Reading a minibinder's interface with inorganic triphosphatase

The surface covered here belongs to a bacterial inorganic triphosphatase. It is made of loops, helical stretches and strands, and it mixes nonpolar patches with charged side chains. Against it lies a three-helix minibinder of 81 residues. All structures and binding effects described here are computed, and none has been measured.

Target sequence: MAREIERKFLVTGEEWKKLADKQIHFAQGYLNDIQQPGSKSSVRIRIEGEQANINIKSLEIGLSRDEYEYPVDLDDAKKMLKTLCVGPVIEKIRYYVTFESHIWEIDVFLGDNEGLIVAEVELASEDEALQLPDWAAKEVTEIPRYYNISLSQRPYCNWSDDEKDN

Starting binder: RKTYTKKELKWYYNLFKNYFKDPSSLKPGEITGRDLFQLVMYLHEHADDEDDDEDETEEERKERKELHRLAMRIFVRVIDR

Folding the sequences together gives this model.
């Protein structure tokens, strides 16, 4: 079983942008309400730069790795995101920054989530040593509101001042 | 808003701990995505150790914090990704 361990941090300053290797524009939304009782799958449209896909994934917790991903025509994906999503579309620019042998993904959110900047790093294990760059601020790994499902139901523009200040 | 007893939290802790050791220990559908979302919201809201009326041992506190970590890992894998 593959293990996926990620840590999530707020970001301070603008200095990290000079270090970015590339940036990609993302837009994504769900075609179904995955919190609806009885739902067994999520159906997601995602645009990554000039490419788009539909992703269908099992929501059942267990051994299942039922995930299906297919390319979708970009113009069709744009129309689906405009008209068929349940909840807000999540839009962001993802910057890729390498620091001390780890690749950091820094998401600058747009639209209804404008003002939110979150960095992620994937680790091989929970005890892997991680050197934090100067621009990595408060760790928010265990705070649900910073995750896509929460943002798709309550975007950053609807957060309280306390939630935004952390 | 759903709340949990100490026995329920211990049950989830053992269940998720066993799941990461052996994924077959959890039958598909035994825990729904909705159940998991409710649990992670509860654990975040009650992460503060300073509740005056909470009669919690040090071992129970460690288990609750570890449960929070484990539940978030599953949440990210299944619901968010």
């Amino acid at each position: 079983m593959a293990r996926e361990i990620e840590r999530k941090f707020l970001v301070t300053g603008e200095e990290w942008k000079k270090l970015a290797d590339k940036q990609i524009h993302f837009a994504q939304g769900y075609l179904n309400d995955i919190q609806q009782p009885g739902s067994k799958s999520s159906v997601r449209i995602r645009i990554e730069g000039e490419q788009a896909n539909i992703n269908i994934k099992s929501l059942e917790i267990g051994l299942s790795r039922d995930e299906y991903e297919y390319p979708v025509d970009l113009d069709d994906a744009k129309k689906m995101l405009k008209t068929l999503c349940v909840g807000p579309v999540i839009e962001k620019i993802r910057y890729y920054v390498t620091f001390e042998s780890h690749i950091w993904e820094i998401d600058v959110f747009l639209g209804d989530n404008e003002g939110l900047i979150v960095a992620e790093v994937e680790l091989a294990s929970e005890d892997e040593a991680l050197q934090l760059p100067d621009w990595a601020a408060k760790e928010v790994t265990e705070i649900p509101r910073y995750y896509n499902i929460s943002l798709s139901q309550r975007p950053y523009c609807n957060w309280s001042d306390d939630e935004k200040d952390n | 808003r759903k709340t949990y007893t100490k026995k329920e939290l211990k049950w989830y802790y053992n269940l998720f701990k066993n799941y990461f050791k052996d994924p077959s220990s959890l039958k598909p559908g035994e825990i729904t995505g909705r159940d998991l979302f409710q649990l992670v919201m509860y654990l975040h809201e009650h992460a503060d150790d300073e509740d005056d009326d909470e009669d919690e041992t040090e071992e129970e506190r460690k288990e609750r914090k570890e449960l929070h970590r484990l539940a978030m890992r599953i949440f990210v894998r299944v619901i968010d990704r």

At the outset, binder helices 2 and 3 lie against target P144, Y147 and I149, several nonpolar binder side chains gather around target I61, and the binder's tail reaches target R44 and K57. Each design is made from the best one so far, called the parent, and compared with it. Substitution positions always refer to the binder.

What happens with F to T at position 37, in helix 2, and R to Y at position 81, in the tail? Predicted affinity falls, and the parent stays. The small threonine loses the phenylalanine's packing on target Q35. The tyrosine packs on target Y30, R44 and K57 and hydrogen bonds to S42, but gives up the arginine's salt bridge to target E4. Either loss could be responsible.

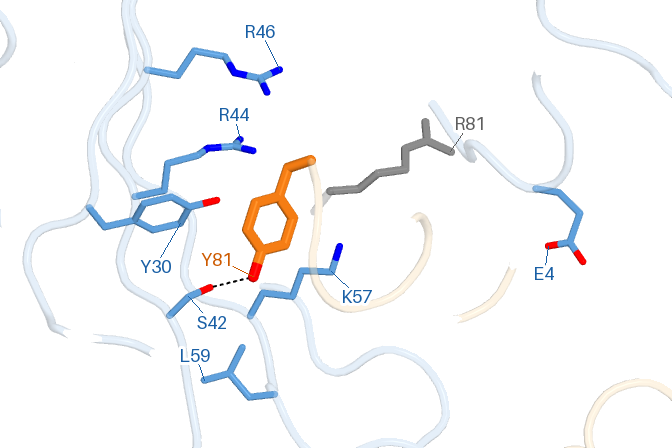
R to Y at position 81 near target E4, Y30, R44 and K57, with the old side chain gray, the new one orange and target residues blue. Throughout, dashed lines are the polar contacts of just the one model drawn; only those that persist from model to model count as bonds in the text.

How about F to L at position 16, in helix 1, with F to Y at position 37? Predicted affinity holds about level, so neither is kept. Neither residue at position 16 has a steady target contact. The tyrosine still packs on target Q35 and also reaches I149, without an evident gain for the pair.

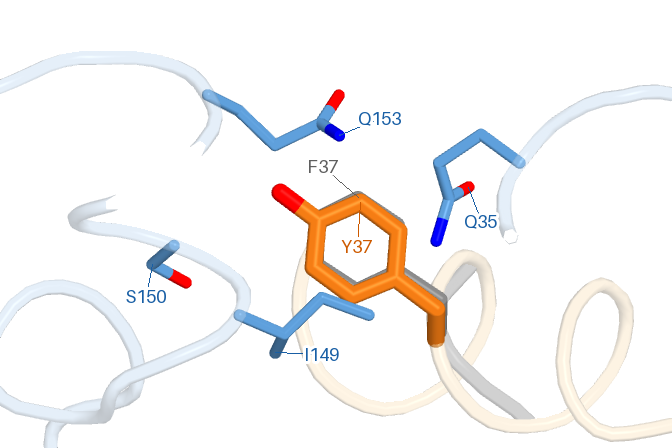
F to Y at position 37 beside target Q35, I149, S150 and Q153.

What follows from Y to I at position 19, in helix 1, and V to K at position 76, in helix 3? Predicted affinity falls, and the design is set aside. In the parent, the tyrosine hydrogen bonds to the backbone of target G62 and the valine packs on target Y147. Isoleucine cannot make that bond, and lysine brings charge to a packing site, but the new binding mode is too uncertain to test either explanation.

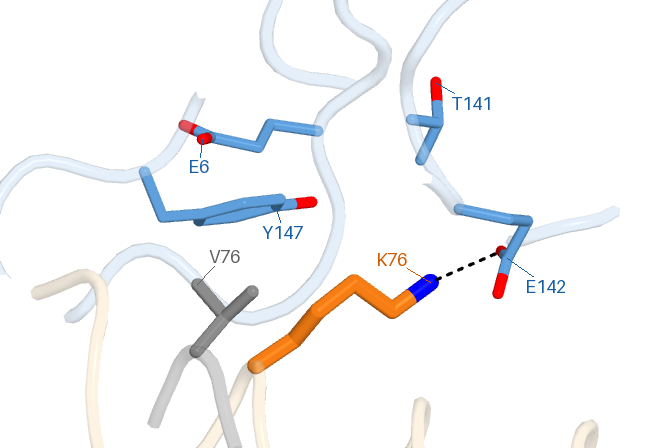
V to K at position 76 with target E6, E142 and Y147.

Does the binder accept P to L at loop position 23, with R to F at position 73 and I to Y at position 74 in helix 3? Predicted affinity falls, and the parent remains. The original residues, respectively, pack on target L63, form a salt bridge with E126 and pack on I61. Phenylalanine cannot keep the salt bridge, though with no reliable placement of this design the cause stays open.

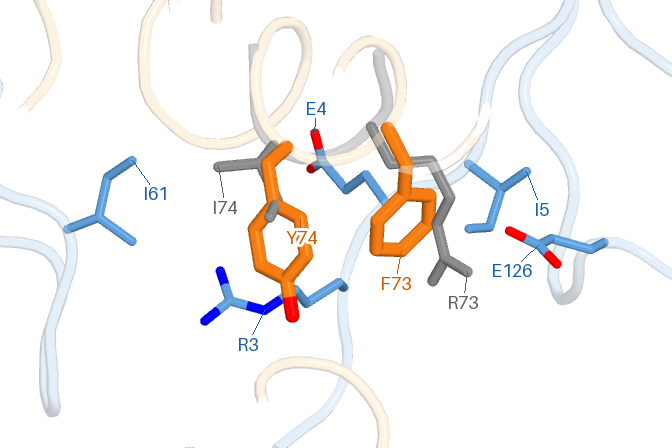
R to F at position 73 and I to Y at position 74 near target I5, I61 and E126.

What comes of R to H at both positions 69 and 77, in helix 3? Predicted affinity rises, and this design becomes the parent. Position 69 trades a salt bridge with target E142 for hydrogen bonds to both E126 and E142, so the compact polar ring may suit this acidic pair. Position 77, formerly just grazing target R3 and K57, now bonds through its backbone to target R65. The credit cannot be divided between them.

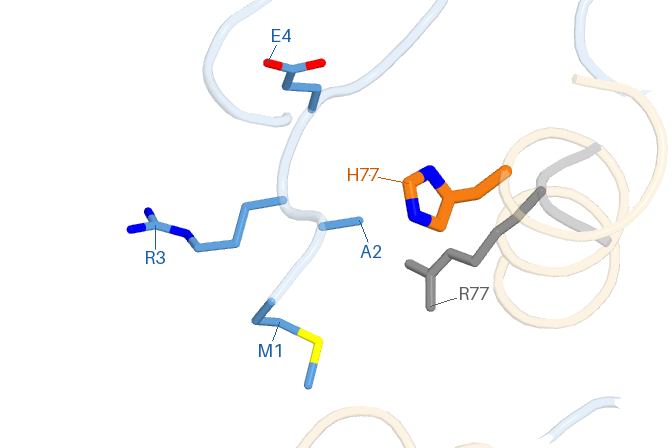
R to H at position 77 near target M1, A2, R3 and E4.

Can I to L at position 79, at the end of helix 3, matter on its own? Predicted affinity rises, and the leucine is carried forward. In the parent, the isoleucine only brushes target K57, L59, I61 and I149, whereas leucine packs on I149. Binder F75 also gains contact with target P144. Moving the side chain's branch point outward probably improves the fit to this nonpolar patch.

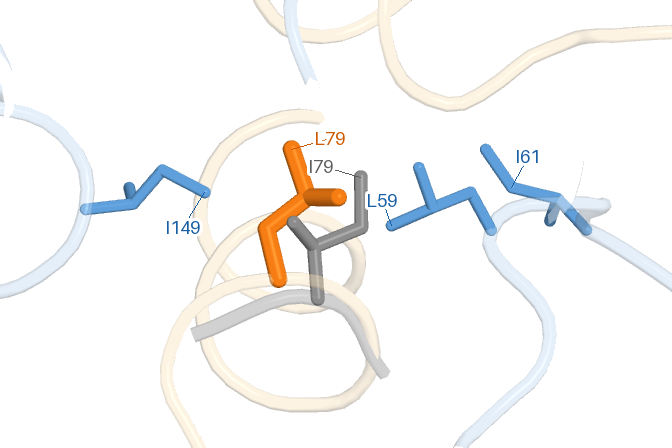
I to L at position 79 with target L59, I61 and I149.

What about F to M at position 37, H to V at position 68 in helix 3, and R to Y at position 81? Predicted affinity falls sharply, and all are discarded. Methionine packs on target I149 instead of Q35 and S150. Valine loses the histidine's hydrogen bond to the backbone of target E142, and tyrosine again exchanges the salt bridge to target E4 for contacts around S42 and R44. The lost polar pairings plausibly contribute.

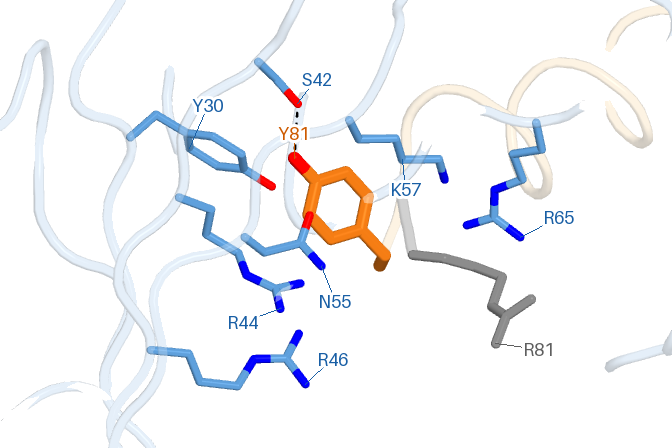
R to Y at position 81 among target S42, R44, R46 and K57.

How does I to F at position 74 fare alone? Predicted affinity falls, so isoleucine stays. Both side chains pack on target I61, but with phenylalanine, binder I31 and G33 lose their backbone hydrogen bonds to target I61 and L59. The larger ring may crowd the meeting of these loops.

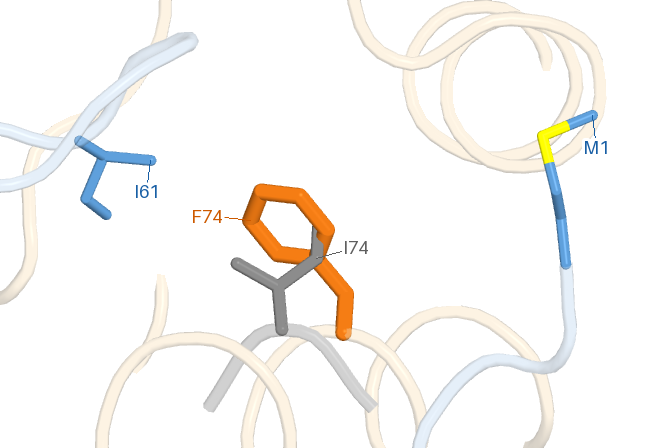
I to F at position 74 beside target M1 and I61.

What results from R to A at position 34, in helix 2, and F to M at position 75, in helix 3? Predicted affinity barely moves, and the parent is retained. Alanine packs on target Q35, where arginine hydrogen bonded to the backbone. Methionine keeps the contacts with target Y147 and I149 but misses P144, suggesting that a flexible nonpolar chain can do much of the ring's work.

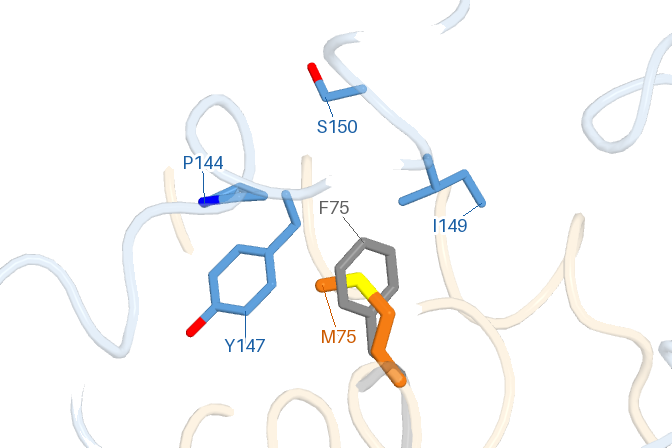
F to M at position 75 with target P144, Y147 and I149.

Now consider Y to Q at position 19, L to D at loop position 26 and F to S at position 37: what changes? There is a large fall in predicted affinity, and none is kept. Glutamine loses the tyrosine's packing on target M1, aspartate loses the leucine's on I61, and serine scarcely reaches Q35. The binder also shifts on the target, perhaps because so much nonpolar surface goes at once.

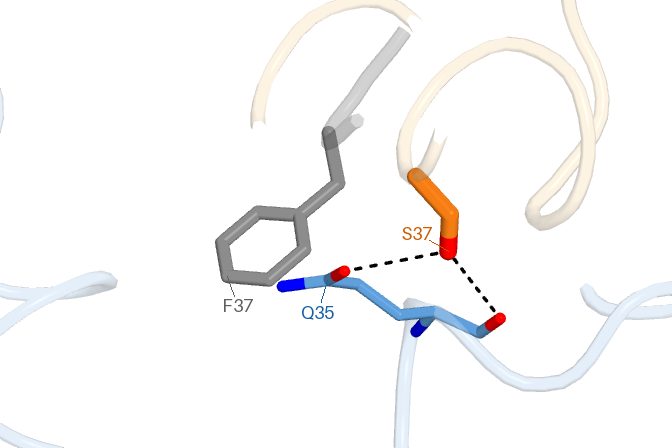
F to S at position 37 near target Q35, with the parent laid onto the new pose.

What do F to L at position 20, in helix 1, and M to L at position 72, in helix 3, do together? Predicted affinity falls steeply, leaving the parent in place. Position 20 loses its contact with target M1. Position 72 still packs on target E142 and Y147 but no longer on P144, which binder F75 also leaves. Leucine may lack the reach needed at either site.

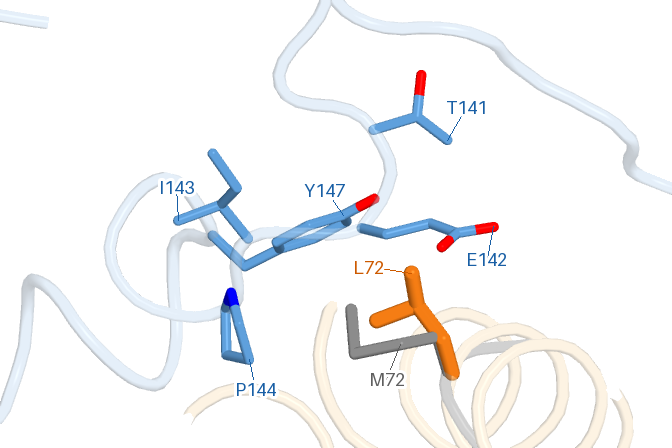
M to L at position 72 with target E142, P144 and Y147.

Where does helix 2 end up with F to Y at position 37, V to P at position 40 and H to S at position 44? Predicted affinity rises, giving a new parent. The tyrosine extends the packing on target Q35 and S150 to I34, I149 and Q153, and its hydroxyl allows a hydrogen bond to S150. Proline and serine both keep contact with target P144, although the histidine's hydrogen bond to R145 goes, as do the backbone bonds to target L59 and I61. Since tyrosine brought no clear gain earlier, its neighbors may help by reseating the helix.

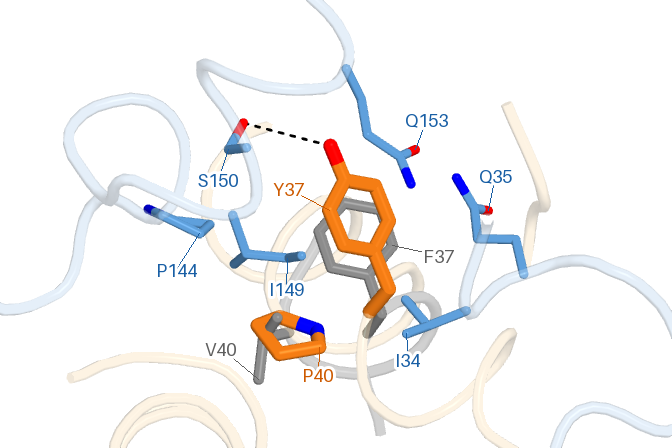
F to Y at position 37 and V to P at position 40 with target Q35, P144, I149 and S150.

What is the effect of Y to L at position 37, A to E at position 47 in helix 2, and D to E at position 80 in the tail? Predicted affinity is essentially unchanged, and the parent stands. Leucine keeps only target Q35 and Q153, while position 47 has no lasting contact either way. The longer acid at position 80 escapes the like charge of target E6 and adds a hydrogen bond to the backbone of I149. Gains and losses may cancel.

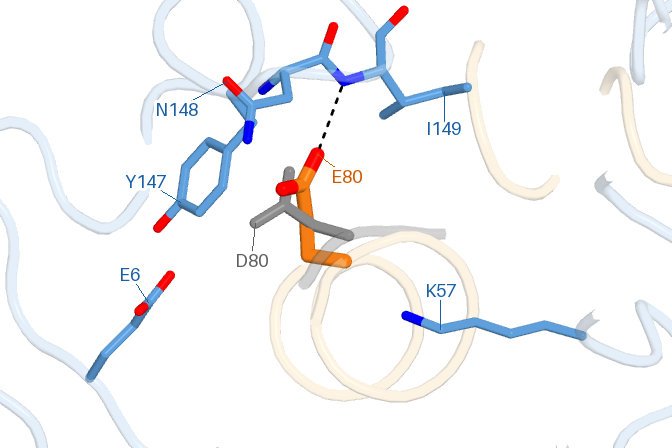
D to E at position 80 with target E6, Y147, N148 and I149.

And with Q to D at position 38, in helix 2, plus H to R at position 69? Predicted affinity falls, and neither is adopted. Aspartate keeps the hydrogen bond to target Q35 but loses the glutamine's packing. Arginine forms a salt bridge with target E126, where histidine bonded to both E126 and E142. This fits a preference for histidine, though neither comparison isolates it.

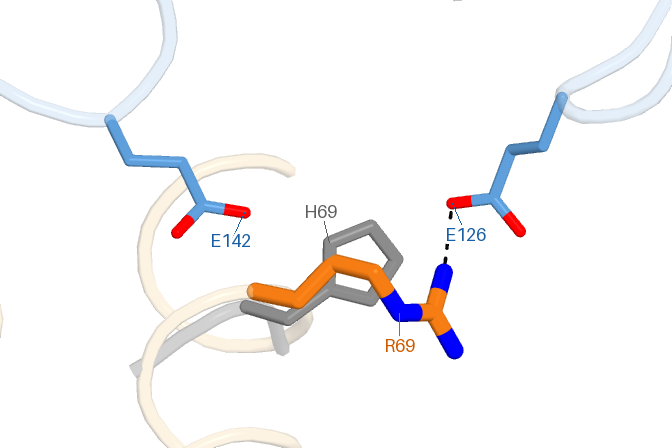
H to R at position 69 with target E126 and E142.

What happens with F to G at position 20 and I to K at position 74? Predicted affinity falls far, and the parent stays. No trustworthy pose emerges, so explanations are tentative. Lysine puts a charge where isoleucine packs on target I61. The phenylalanine has no steady target contact in this parent, but glycine could weaken the binder's own helix.

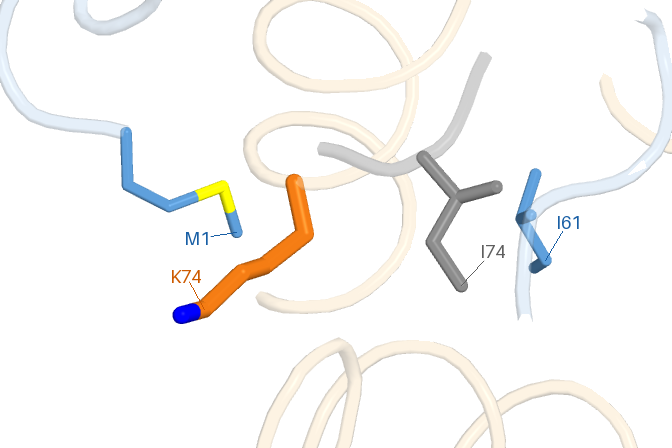
I to K at position 74 near target M1 and I61, with the new design laid onto the parent's pose.

The best design overall carries F to Y at position 37, V to P at 40, H to S at 44, R to H at 69 and 77, and I to L at 79. Its modelled interface is confident, and its predicted affinity is far above that of the starting binder.

Final binder: RKTYTKKELKWYYNLFKNYFKDPSSLKPGEITGRDLYQLPMYLSEHADDEDDDEDETEEERKERKELHHLAMRIFVHVLDR

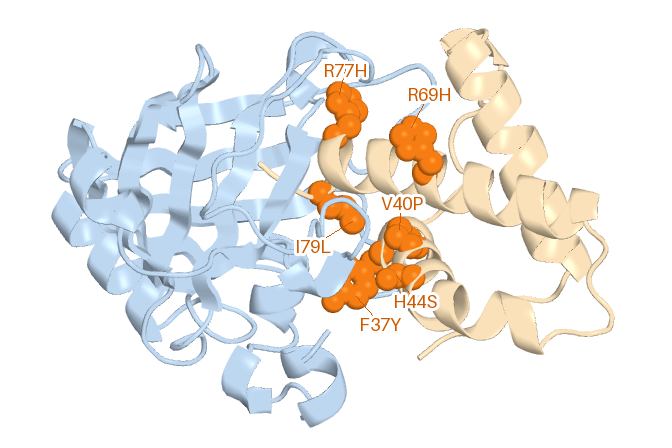
The final complex, with the target pale blue, the binder pale orange and side chains that differ from the start as orange spheres.

The predictions favor nonpolar cover for two target patches. Over target P144, Y147 and I149, they favor methionine at binder position 72, phenylalanine or perhaps methionine at 75, valine at 76 and leucine at 79, the only gain traced to a single substitution. Around target L59 and I61, they favor the aliphatic side chains of binder L26, I31, L36, I74 and V78.

At the polar edges, the favored arrangement has binder H68, H69 and R73 facing acidic target E126 and E142, with arginine ending the tail. Position 37 appears to need a sizeable side chain against target Q35, with tyrosine doing well alongside proline at 40 and serine at 44. The predictions argue most directly against phenylalanine at position 74. With less certainty, because these substitutions come in groups, they also argue against charges at the packing positions 26, 74 and 76, small polar residues at 37, replacing the aromatics at 19 and 20, and tyrosine at 81.